# Shaping a minibinder against a Bilophila wadsworthia integrase

The surface this binder covered on its target, a tyrosine-type recombinase/integrase from Bilophila wadsworthia, was mostly helical, with a hydrophobic patch and stretches rich in arginine and lysine. The binder was a 68-residue, four-helix protein with an acidic N-terminal tail. All structures and outcomes here were predicted computationally, and none was tested experimentally.

Target sequence: MAIRIRSGSRKKRYEVYWNNPFTGKRQSLYFSTEPEAEKEDALIKYRLKYEREWFVPESDDGATRKDKVNEPLESVYYMYLKERQFSKKSLHWQLTSMKVALSVFGNVPIGEITKQHIEKIKTFLSETGIKGTTVRGRLSVLRTVLRWAYRNGYLTRVPDMPEMPPADYEHIVPPTVEELERILAVSPPHLQRVIILGSQLGVRVGPSELFRLTWQDVDLARRVVRVPNAQKGAKTSWREVPIRNSLHAVFSEWKRIDLESGATFVVNWKGKPVQNVKTAWRTALEKAGVRRMRRYDLRHAFATEGMAVGIDPGTMASLMGHSSPLMLMKHYQHVMTKQKVAAVESLPHVDFAASLLKGNVTECVQRHVSKGKGATDKL

Starting binder: DDDEDMSDEDQDRYLAEFFVQKMNGNPEFREFLEEHPEVDQDDPEEVIRAFMQFVAENGPEAWAEAFQ

Predicted starting complex, target first:
């Protein structure tokens, strides 16, 4: 729908036109001035979005509603897609979801779609071994189309949805402090070091990071560990991870022991480097009587604690070796921070703070960086 | 098997799955995903992008709440 300027010398030269969402027919109103037309165009757009009942034909147009409920699913689906602006990837997802529905129960009239038809989609997808999250996604697309069809007069009610399959995300529960203490109590010395460092440094557990640490990587004076970066394409070959006070004392004792034995690697078995701890881990869990968990859950414990106390994704990414989920979140966190700064800088009353700062800058070689009169001080 | 060795890439994927699990624990984010059927919920990267959009619209509190 839009505003059009009519040809000729007509007094009401501004046409506001739209397609009726229930009849499909073009409707028009005419105005003498552009402001009047713009006001009515905005009102029509609002009603199309929020007050669609305004467009329902009179009851003697019952054939129009009958025709709409007989509209084939594919046709209604394309009408929905035409009104939405999807990216190429999102459009492919939508079209694939439509094709699944068509293959399962055909191109039936929209008004004939029932909970049983939707259940057939759920059953079909579940029997093909597709993840529960994908089945939920496909059903959600269909639900959205059916809700759109109702709002646009192609349905008199939205069919009930079947019970959605559970999201089959693995249920990952990081180890508790009590669980770690139990495992530590029955662990051999090299596994104790894995548990402590995996949970307190947030490093990858294995030969690429944790098992490669040497005593040259541990700087007790500066209270930092240089952890090798295993991520492909990493800008630096290592990252610094700070050592908390309690870990510093533990490192000091381990270093004393290992220098006496000639061990070079921080994680070692009788002075020799370790290739894996799979068997030791399984044995320790059995002896501790704790639930099943992975040695890779140690890193999740670090991430959970850090996020819960409010460490930002960018700092967590730096500590954990720029894992791709953290890097993605770091990008968006940086953008959000810029948006907040821009919003604050737009406030009309921030100039009095600059006056206060002039007195504090006299120790520096004070210069106004002028980009014109008076635009020289920035915070 | 839970005991099997993970490559570096497997460990990073496992972390991404953990983050998606935490994000999906937020009922407001689940509702947000229902309003965004273009998101492939089987792709952790798409879910994480969707969550960051959700945070941008609802404020930084949504971030901290997901990881409590």
């Amino acid at each position: 729908m839009a505003i059009r300027i009519r040809s000729g010398s007509r007094k009401k030269r501004y046409e506001v036109y739209w397609n009726n969402p229930f009849t499909g027919k073009r409707q028009s109103l005419y105005f003498s001035t552009e402001p009047e037309a713009e006001k009515e165009d905005a009102l029509i757009k609002y009603r199309l979005k929020y007050e669609r009942e305004w467009f329902v034909p009179e009851s003697d147009d019952g054939a129009t509603r009958k025709d709409k409920v007989n509209e084939p699913l594919e046709s209604v689906y394309y009408m929905y897609l035409k009104e939405r602006q999807f990216s190429k990837k999102s459009l492919h997802w939508q079209l694939t979801s439509m094709k699944v529905a068509l293959s399962v129960f055909g191109n039936v009239p929209i008004g004939e779609i029932t909970k049983q038809h939707i259940e057939k989609i759920k059953t079909f997808l579940s029997e093909t071994g597709i993840k529960g999250t994908t089945v939920r996604g496909r059903l959600s697309v269909l639900r959205t189309v059916l809700r759109w069809a109702y709002r646009n007069g192609y349905l008199t009610r939205v069919p009930d949805m079947p019970e959605m399959p559970p999201a089959d995300y693995e249920h990952i529960v990081p180890p508790t402090v009590e669980e770690l203490e139990r495992i530590l109590a029955v662990s051999p010395p090299h596994l104790q070091r894995v548990i402590i460092l995996g949970s307190q440094l947030g490093v990858r557990v294995g030969p690429s990071e944790l098992f490669r640490l040497t005593w040259q990587d541990v700087d007790l004076a500066r209270r930092v560990v240089r952890v090798p970066n295993a991520q492909k394409g990493a800008k630096t070959s290592w990252r610094e991870v700070p050592i908390r006070n309690s870990l510093h004392a533990v490192f000091s004792e381990w270093k004393r022991i290992d220098l006496e034995s000639g061990a070079t690697f921080v994680v070692n078995w009788k002075g020799k480097p370790v290739q894996n701890v799979k068997t030791a881990w399984r044995t320790a869990l059995e002896k501790a009587g704790v639930r099943r968990m992975r040695r890779y859950d140690l890193r999740h414990a670090f991430a959970t604690e850090g996020m819960a106390v409010g460490i930002d994704p960018g700092t967590m990414a730096s500590l954990m070796g720029h894992s791709s989920p953290l890097m993605l979140m770091k990008h968006y966190q940086h953008v959000m921070t810029k948006q907040k700064v821009a919003a604050v800088e737009s406030l009309p009353h921030v100039d009095f703070a600059a006056s206060l700062l002039k007195g504090n800058v006299t120790e520096c070689v004070q210069r106004h960086v002028s980009k014109g009169k008076g635009a020289t001080d920035k915070l | 098997d839970d005991d099997e060795d993970m490559s570096d890439e497997d460990q990073d994927r496992y972390l991404a799955e953990f983050f998606v699990q935490k994000m999906n624990g937020n009922p407001e984010f689940r509702e947000f995903l229902e309003e965004h059927p273009e998101v492939d919920q089987d792709d952790p990267e798409e879910v994480i992008r969707a969550f960051m959009q959700f945070v941008a619209e609802n404020g930084p509190e949504a971030w901290a709440e997901a990881f409590q």

Replacements always refer to the binder, and each mutant was built on the running best, initially the starting design.

## 1. F18I

According to the prediction, the F18I mutant bound worse than the running best. In helix 1, F18 had rested against target I172, P174 and H300. Isoleucine lost P174, suggesting that this site needs the reach of a ring.

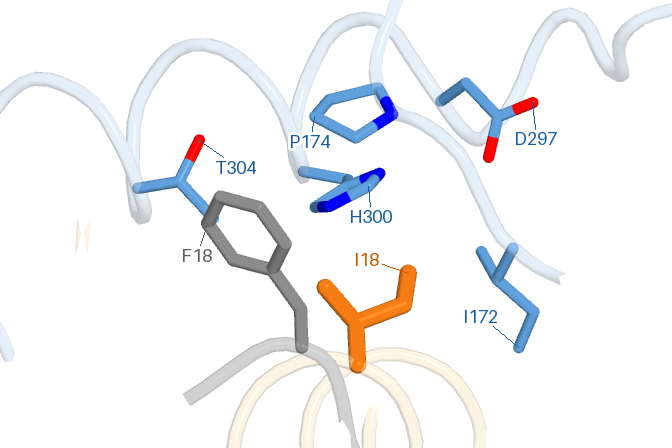
F18I beside target I172, P174 and H300, with the old side chain gray, the new one orange and target residues blue. These views use one predicted model apiece and draw its polar contacts as dashes; a bond that most other predictions lack is treated as absent in the text.

## 2. A56L

With A56L, predicted binding was essentially untouched. Alanine in helix 3 had only grazed target M336, whereas leucine lay against both M336 and Y332. The added hydrophobic contact brought no evident benefit, and alanine stayed.

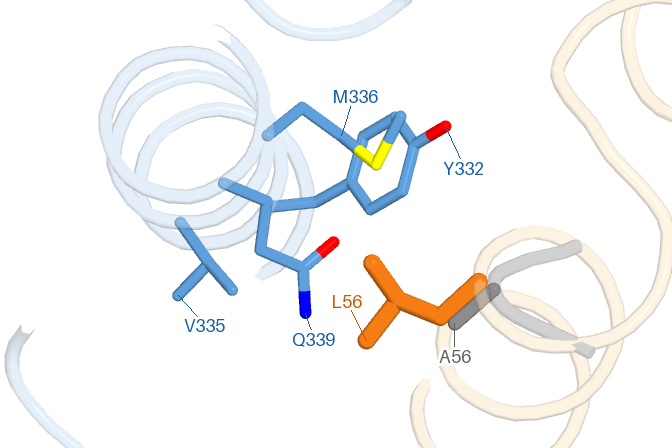
A56L near target Y332 and M336, with the old binder overlaid on the new pose.

## 3. E4V, Q11R, Y14K, A56W

The computed outcome for E4V, Q11R, Y14K and A56W was a large loss. No reliable bound arrangement emerged, leaving only the old contacts as clues. Binder E4 had paired with target K278, Q11 had sat against target R204, and Y14 against target R294 and Y296. New positive charges beside those arginines may have been repelled, but no replacement was isolated.

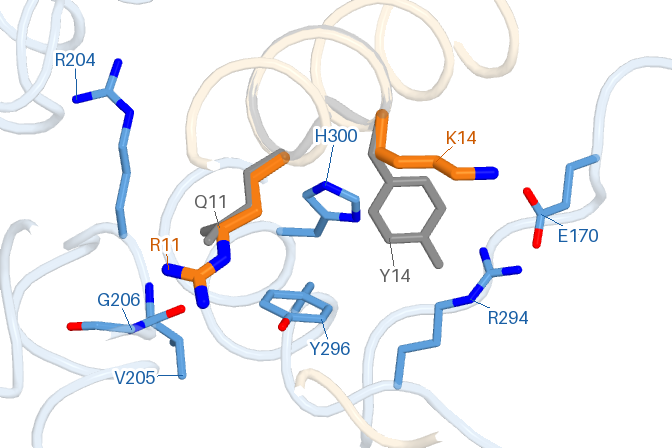
Y14K and Q11R overlaid on the earlier pose, with target R204, R294 and Y296.

## 4. D2L, D3I

The modelled effect of D2L and D3I on binding was neutral. These tail aspartates had formed salt bridges, D2 with target R292 and R294, and D3 with target R282. The hydrophobic replacements leaned on the same arginines, perhaps compensating for the lost charge pairing. Neither was kept.

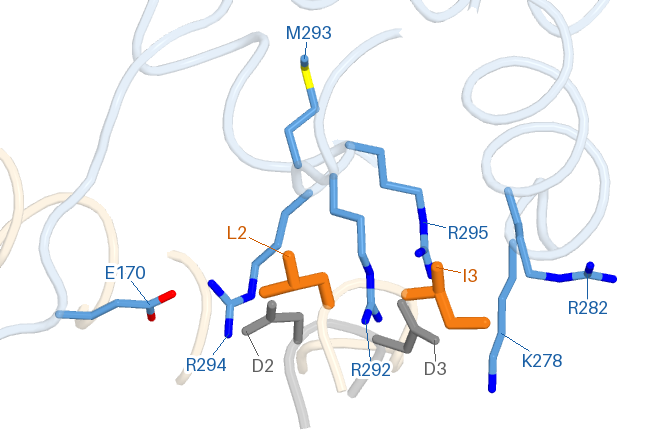
D2L and D3I with target R282, R292 and R294.

## 5. Q11R, F19D, E34A, D42A

Swapped into the running best, Q11R, F19D, E34A and D42A severely impaired predicted binding. The complex could not be modelled with confidence. Binder F19 had nestled among target A303, M307, L326 and M329, where burying a carboxylate should be costly. The alanines also removed groups that had bonded to target R143, T133 and T134, and arginine was again at position 11, so the cause remained uncertain.

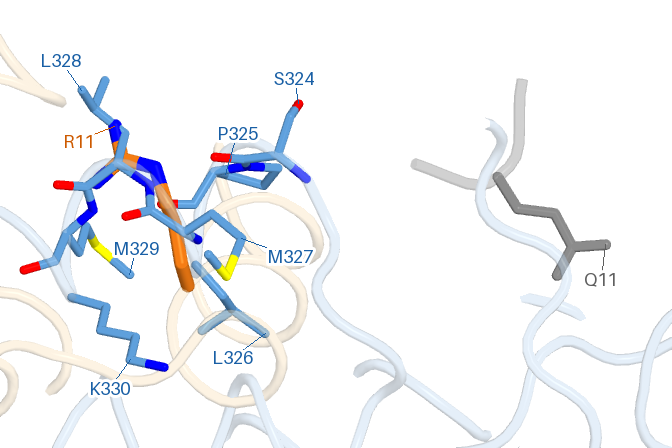
The mutant containing Q11R overlaid on the earlier pose, with target residues S324 through K330.

## 6. D8P, E34D

The mutant with D8P and E34D was predicted to bind better, and became the running best. At the start of helix 1, proline gave up aspartate's hydrogen bond to target S208 and its contact with R204, resting instead against S208 and A230. In helix 2, position 34 traded a salt bridge with target R143 for a hydrogen bond to S140. Proline often suits a helix's first turn, though either replacement could have been responsible.

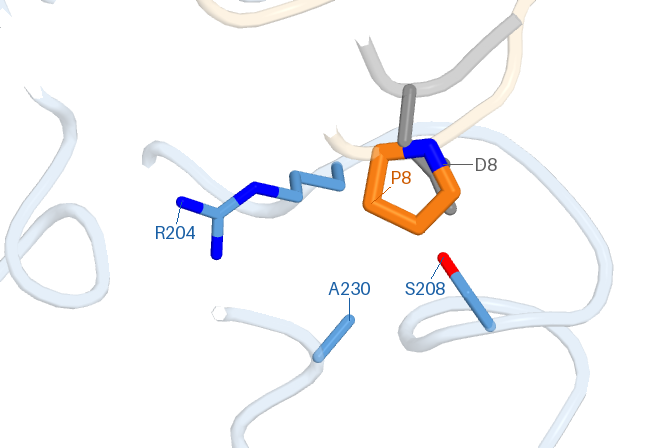
D8P with target R204, S208 and A230.

## 7. D2L

Making D2L left expected binding about where it was. Leucine exchanged salt bridges with target R292 and R294 for nonpolar contact with both, again suggesting that this charge was dispensable. Aspartate was retained.

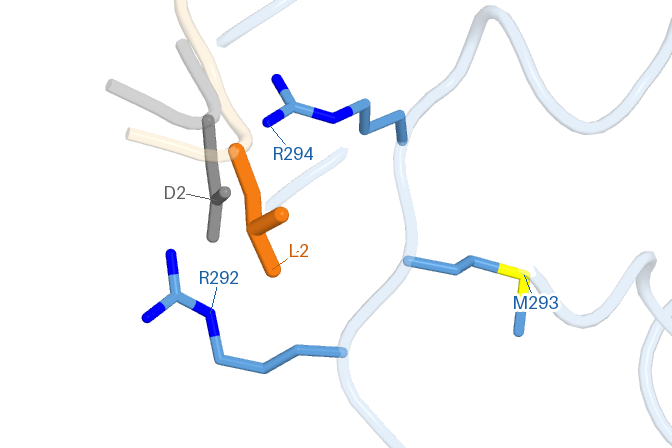
D2L with target R292, M293 and R294.

## 8. E17Q, F18Y, E45F, W63F

Against the running best, the predicted outcome for E17Q, F18Y, E45F and W63F was a wash. Binder Y18 added a hydrogen bond to target T304, and F45 reached target S324 and P325. Meanwhile Q17 drew back from target I172, and F63 stayed against target M307 and P313. Gains and losses may have cancelled, and nothing was carried forward.

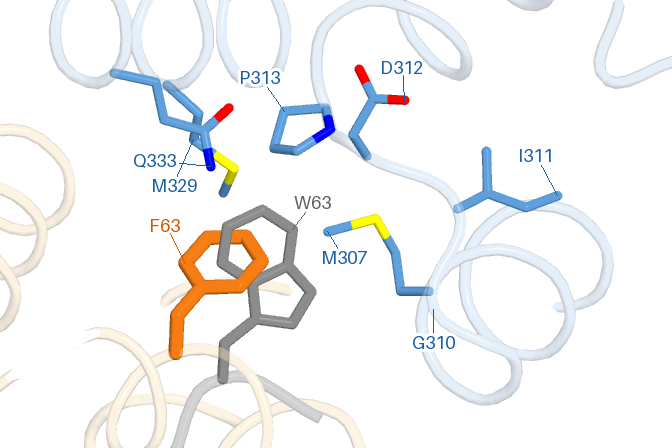
W63F with target M307, P313 and M329.

## 9. F18Y, M23F

The computed effect of F18Y with M23F was neutral. Tyrosine kept the ring's contacts and again bonded to target T304, while F23 touched target M329 as methionine had. The extra hydrogen bond yielded no net advantage, and the pair was dropped.

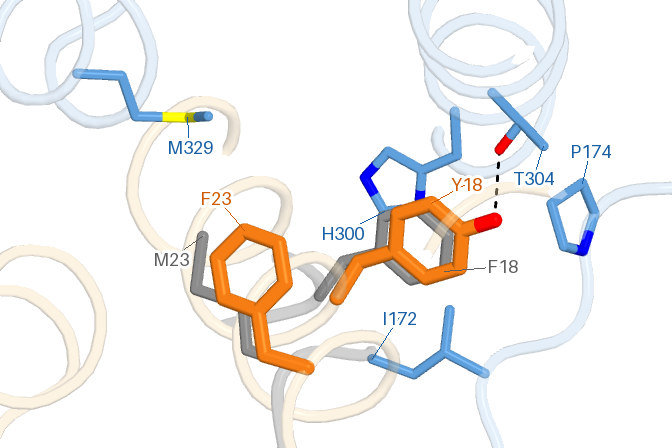
F18Y and M23F with target P174, H300, T304 and M329.

## 10. E38D

Introducing E38D did not appreciably alter predicted binding. Either loop residue touched target F86 and hydrogen-bonded to target S90 through its own backbone, which probably made side-chain length unimportant. Glutamate stayed.

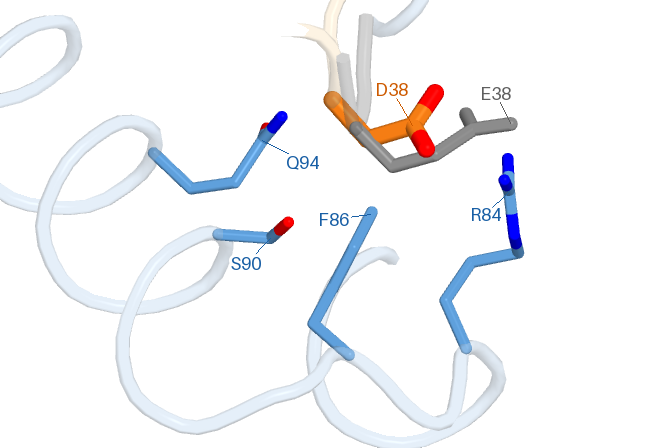
E38D with target F86 and S90.

## 11. Q11I, Y14Q, D34T, E46S

According to the prediction, the mutant with Q11I, Y14Q, D34T and E46S bound far worse than the running best. Binder I11 lost glutamine's hydrogen bond to the backbone of target V205. Q14 bonded to target R294 but surrendered tyrosine's hydrogen bond to D297 and its contacts with I172, Y296 and H300. Binder T34 let go of target S140, and position 46 had no stable partner before or after. The helix 1 losses seemed the likeliest cause, although they were not tested separately.

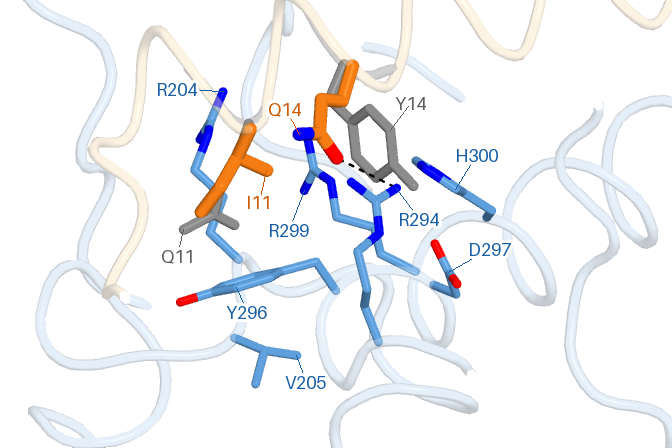
Y14Q and Q11I with target V205, R294, Y296 and D297.

## 12. Q11R, D34E, E46L, R49M

With Q11R, D34E, E46L and R49M, predicted binding was badly compromised. The binder found no dependable placement. Previously, D34 had bonded to target S140, R49 had touched target Y332, and E46 had lacked a lasting contact. Every mutant containing Q11R fared this way, consistent with crowding or repulsion near target R204, but it always came with other replacements.

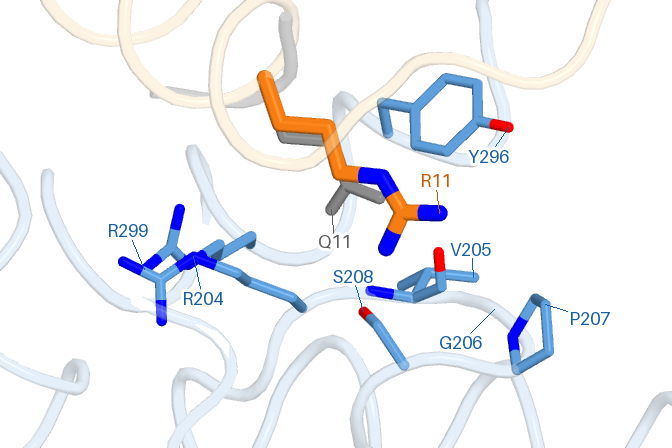
Q11R overlaid on the earlier pose, with target R204, V205 and Y296.

## 13. Q21R

The predicted binding outcome for Q21R was a gain, and it joined the running best. Glutamine in helix 1 had hydrogen-bonded to the backbone of target H171 and I172. Arginine stayed against I172 and formed a salt bridge with target E170, while binder K22 took over the bond to I172. The benefit plausibly came from adding a charge pair while keeping that backbone engaged.

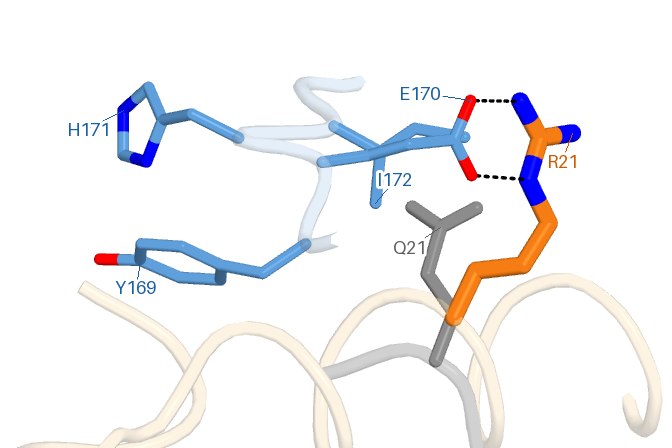
Q21R with target E170, H171 and I172.

## 14. F18Y

The effect of F18Y alone on modelled binding was negative. Tyrosine kept phenylalanine's contacts and bonded to target T304, but binder R21 lost its bridge to target E170, and K22 its bond to target I172. Those interactions had arrived with Q21R, which might explain why earlier combinations tolerated tyrosine. Phenylalanine remained.

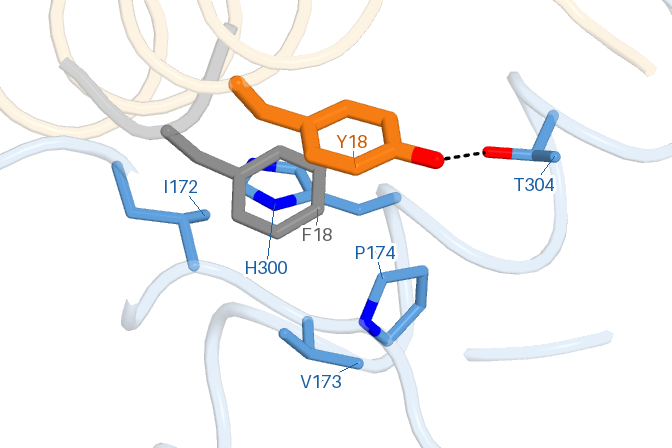
F18Y with target I172, P174, H300 and T304.

## 15. D3W, K22F, N24L, Q68Y

Placed in the running best, D3W, K22F, N24L and Q68Y sharply weakened predicted binding. Each found target surface: W3 at W281 and L285, F22 at P174 and T304, L24 at Y169, and Y68 at A308. However, the D3 salt bridge to target R282 and the K22 bond to target I172 disappeared. Since D3I had been tolerated alongside D2L, losing that charge alone seemed an insufficient explanation.

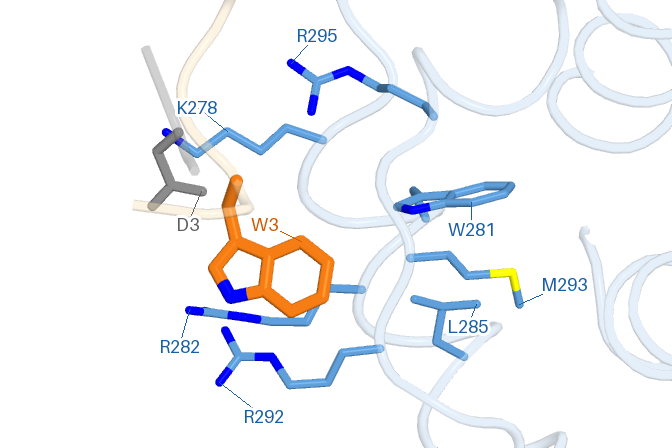
D3W with target K278, W281, R282 and L285.

## 16. M6L, M23F, E45L, M52A

The mutant with M6L, M23F, E45L and M52A was predicted to bind better than the running best, and all four were kept. Binder L6 preserved the backbone hydrogen bond to target Y296, while F23 had no persistent target contact. L45 replaced an acid beside target L328, plausibly a better hydrophobic match. A52 retained target Y332 but lost M329 and Q333, perhaps letting helix 3 settle, as binder I48 gained contact with target P325. The contacts did not single out a cause.

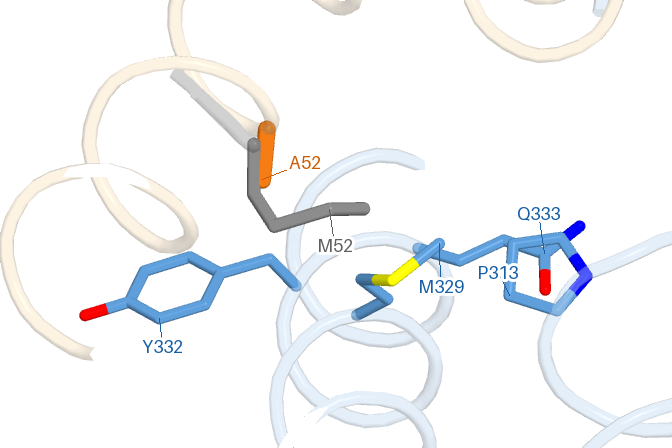
M52A with target M329, Y332 and Q333.

## The final design and what the predictions favor

Mutant 16 was the best overall, carrying M6L, D8P, Q21R, M23F, E34D, E45L and M52A. It was predicted to bind far better than the start, with a confidently modelled interface.

Final binder: DDDEDLSPEDQDRYLAEFFVRKFNGNPEFREFLDEHPEVDQDDPLEVIRAFAQFVAENGPEAWAEAFQ

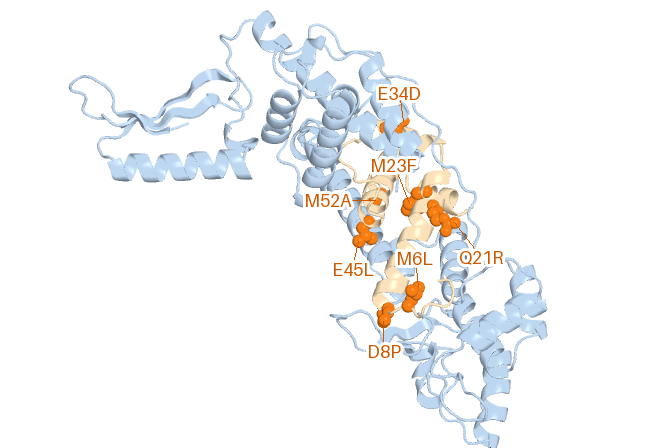
The final complex, with the target pale blue, the binder pale orange and side chains differing from the start as orange spheres.

The predictions favored an interface built around binder helix 1. That meant glutamine at 11 for the backbone of target V205, tyrosine at 14 for target Y296 and D297, and phenylalanine at 18 for target I172, P174 and H300. Arginine at 21 paired with target E170, supported by lysine at 22. Single replacements backed the choices at 18 and 21, whereas the others rested on combinations and contacts.

Binder F19, L45, I48, W63 and F67 covered the hydrophobic patch around target M307, L328 and M329, while acids such as D12 faced target arginines. Proline at 8 and aspartate at 34 were favored as a pair, and alanine at 52 as part of its group.

The predictions argued against isoleucine at 18, or tyrosine there once R21 was present. With less certainty, they disfavored positive charge at 11 or 14, loss of those positions' hydrogen bonds, and an acid at 19. Extra hydrophobic bulk at 2 or 56 offered no predicted benefit.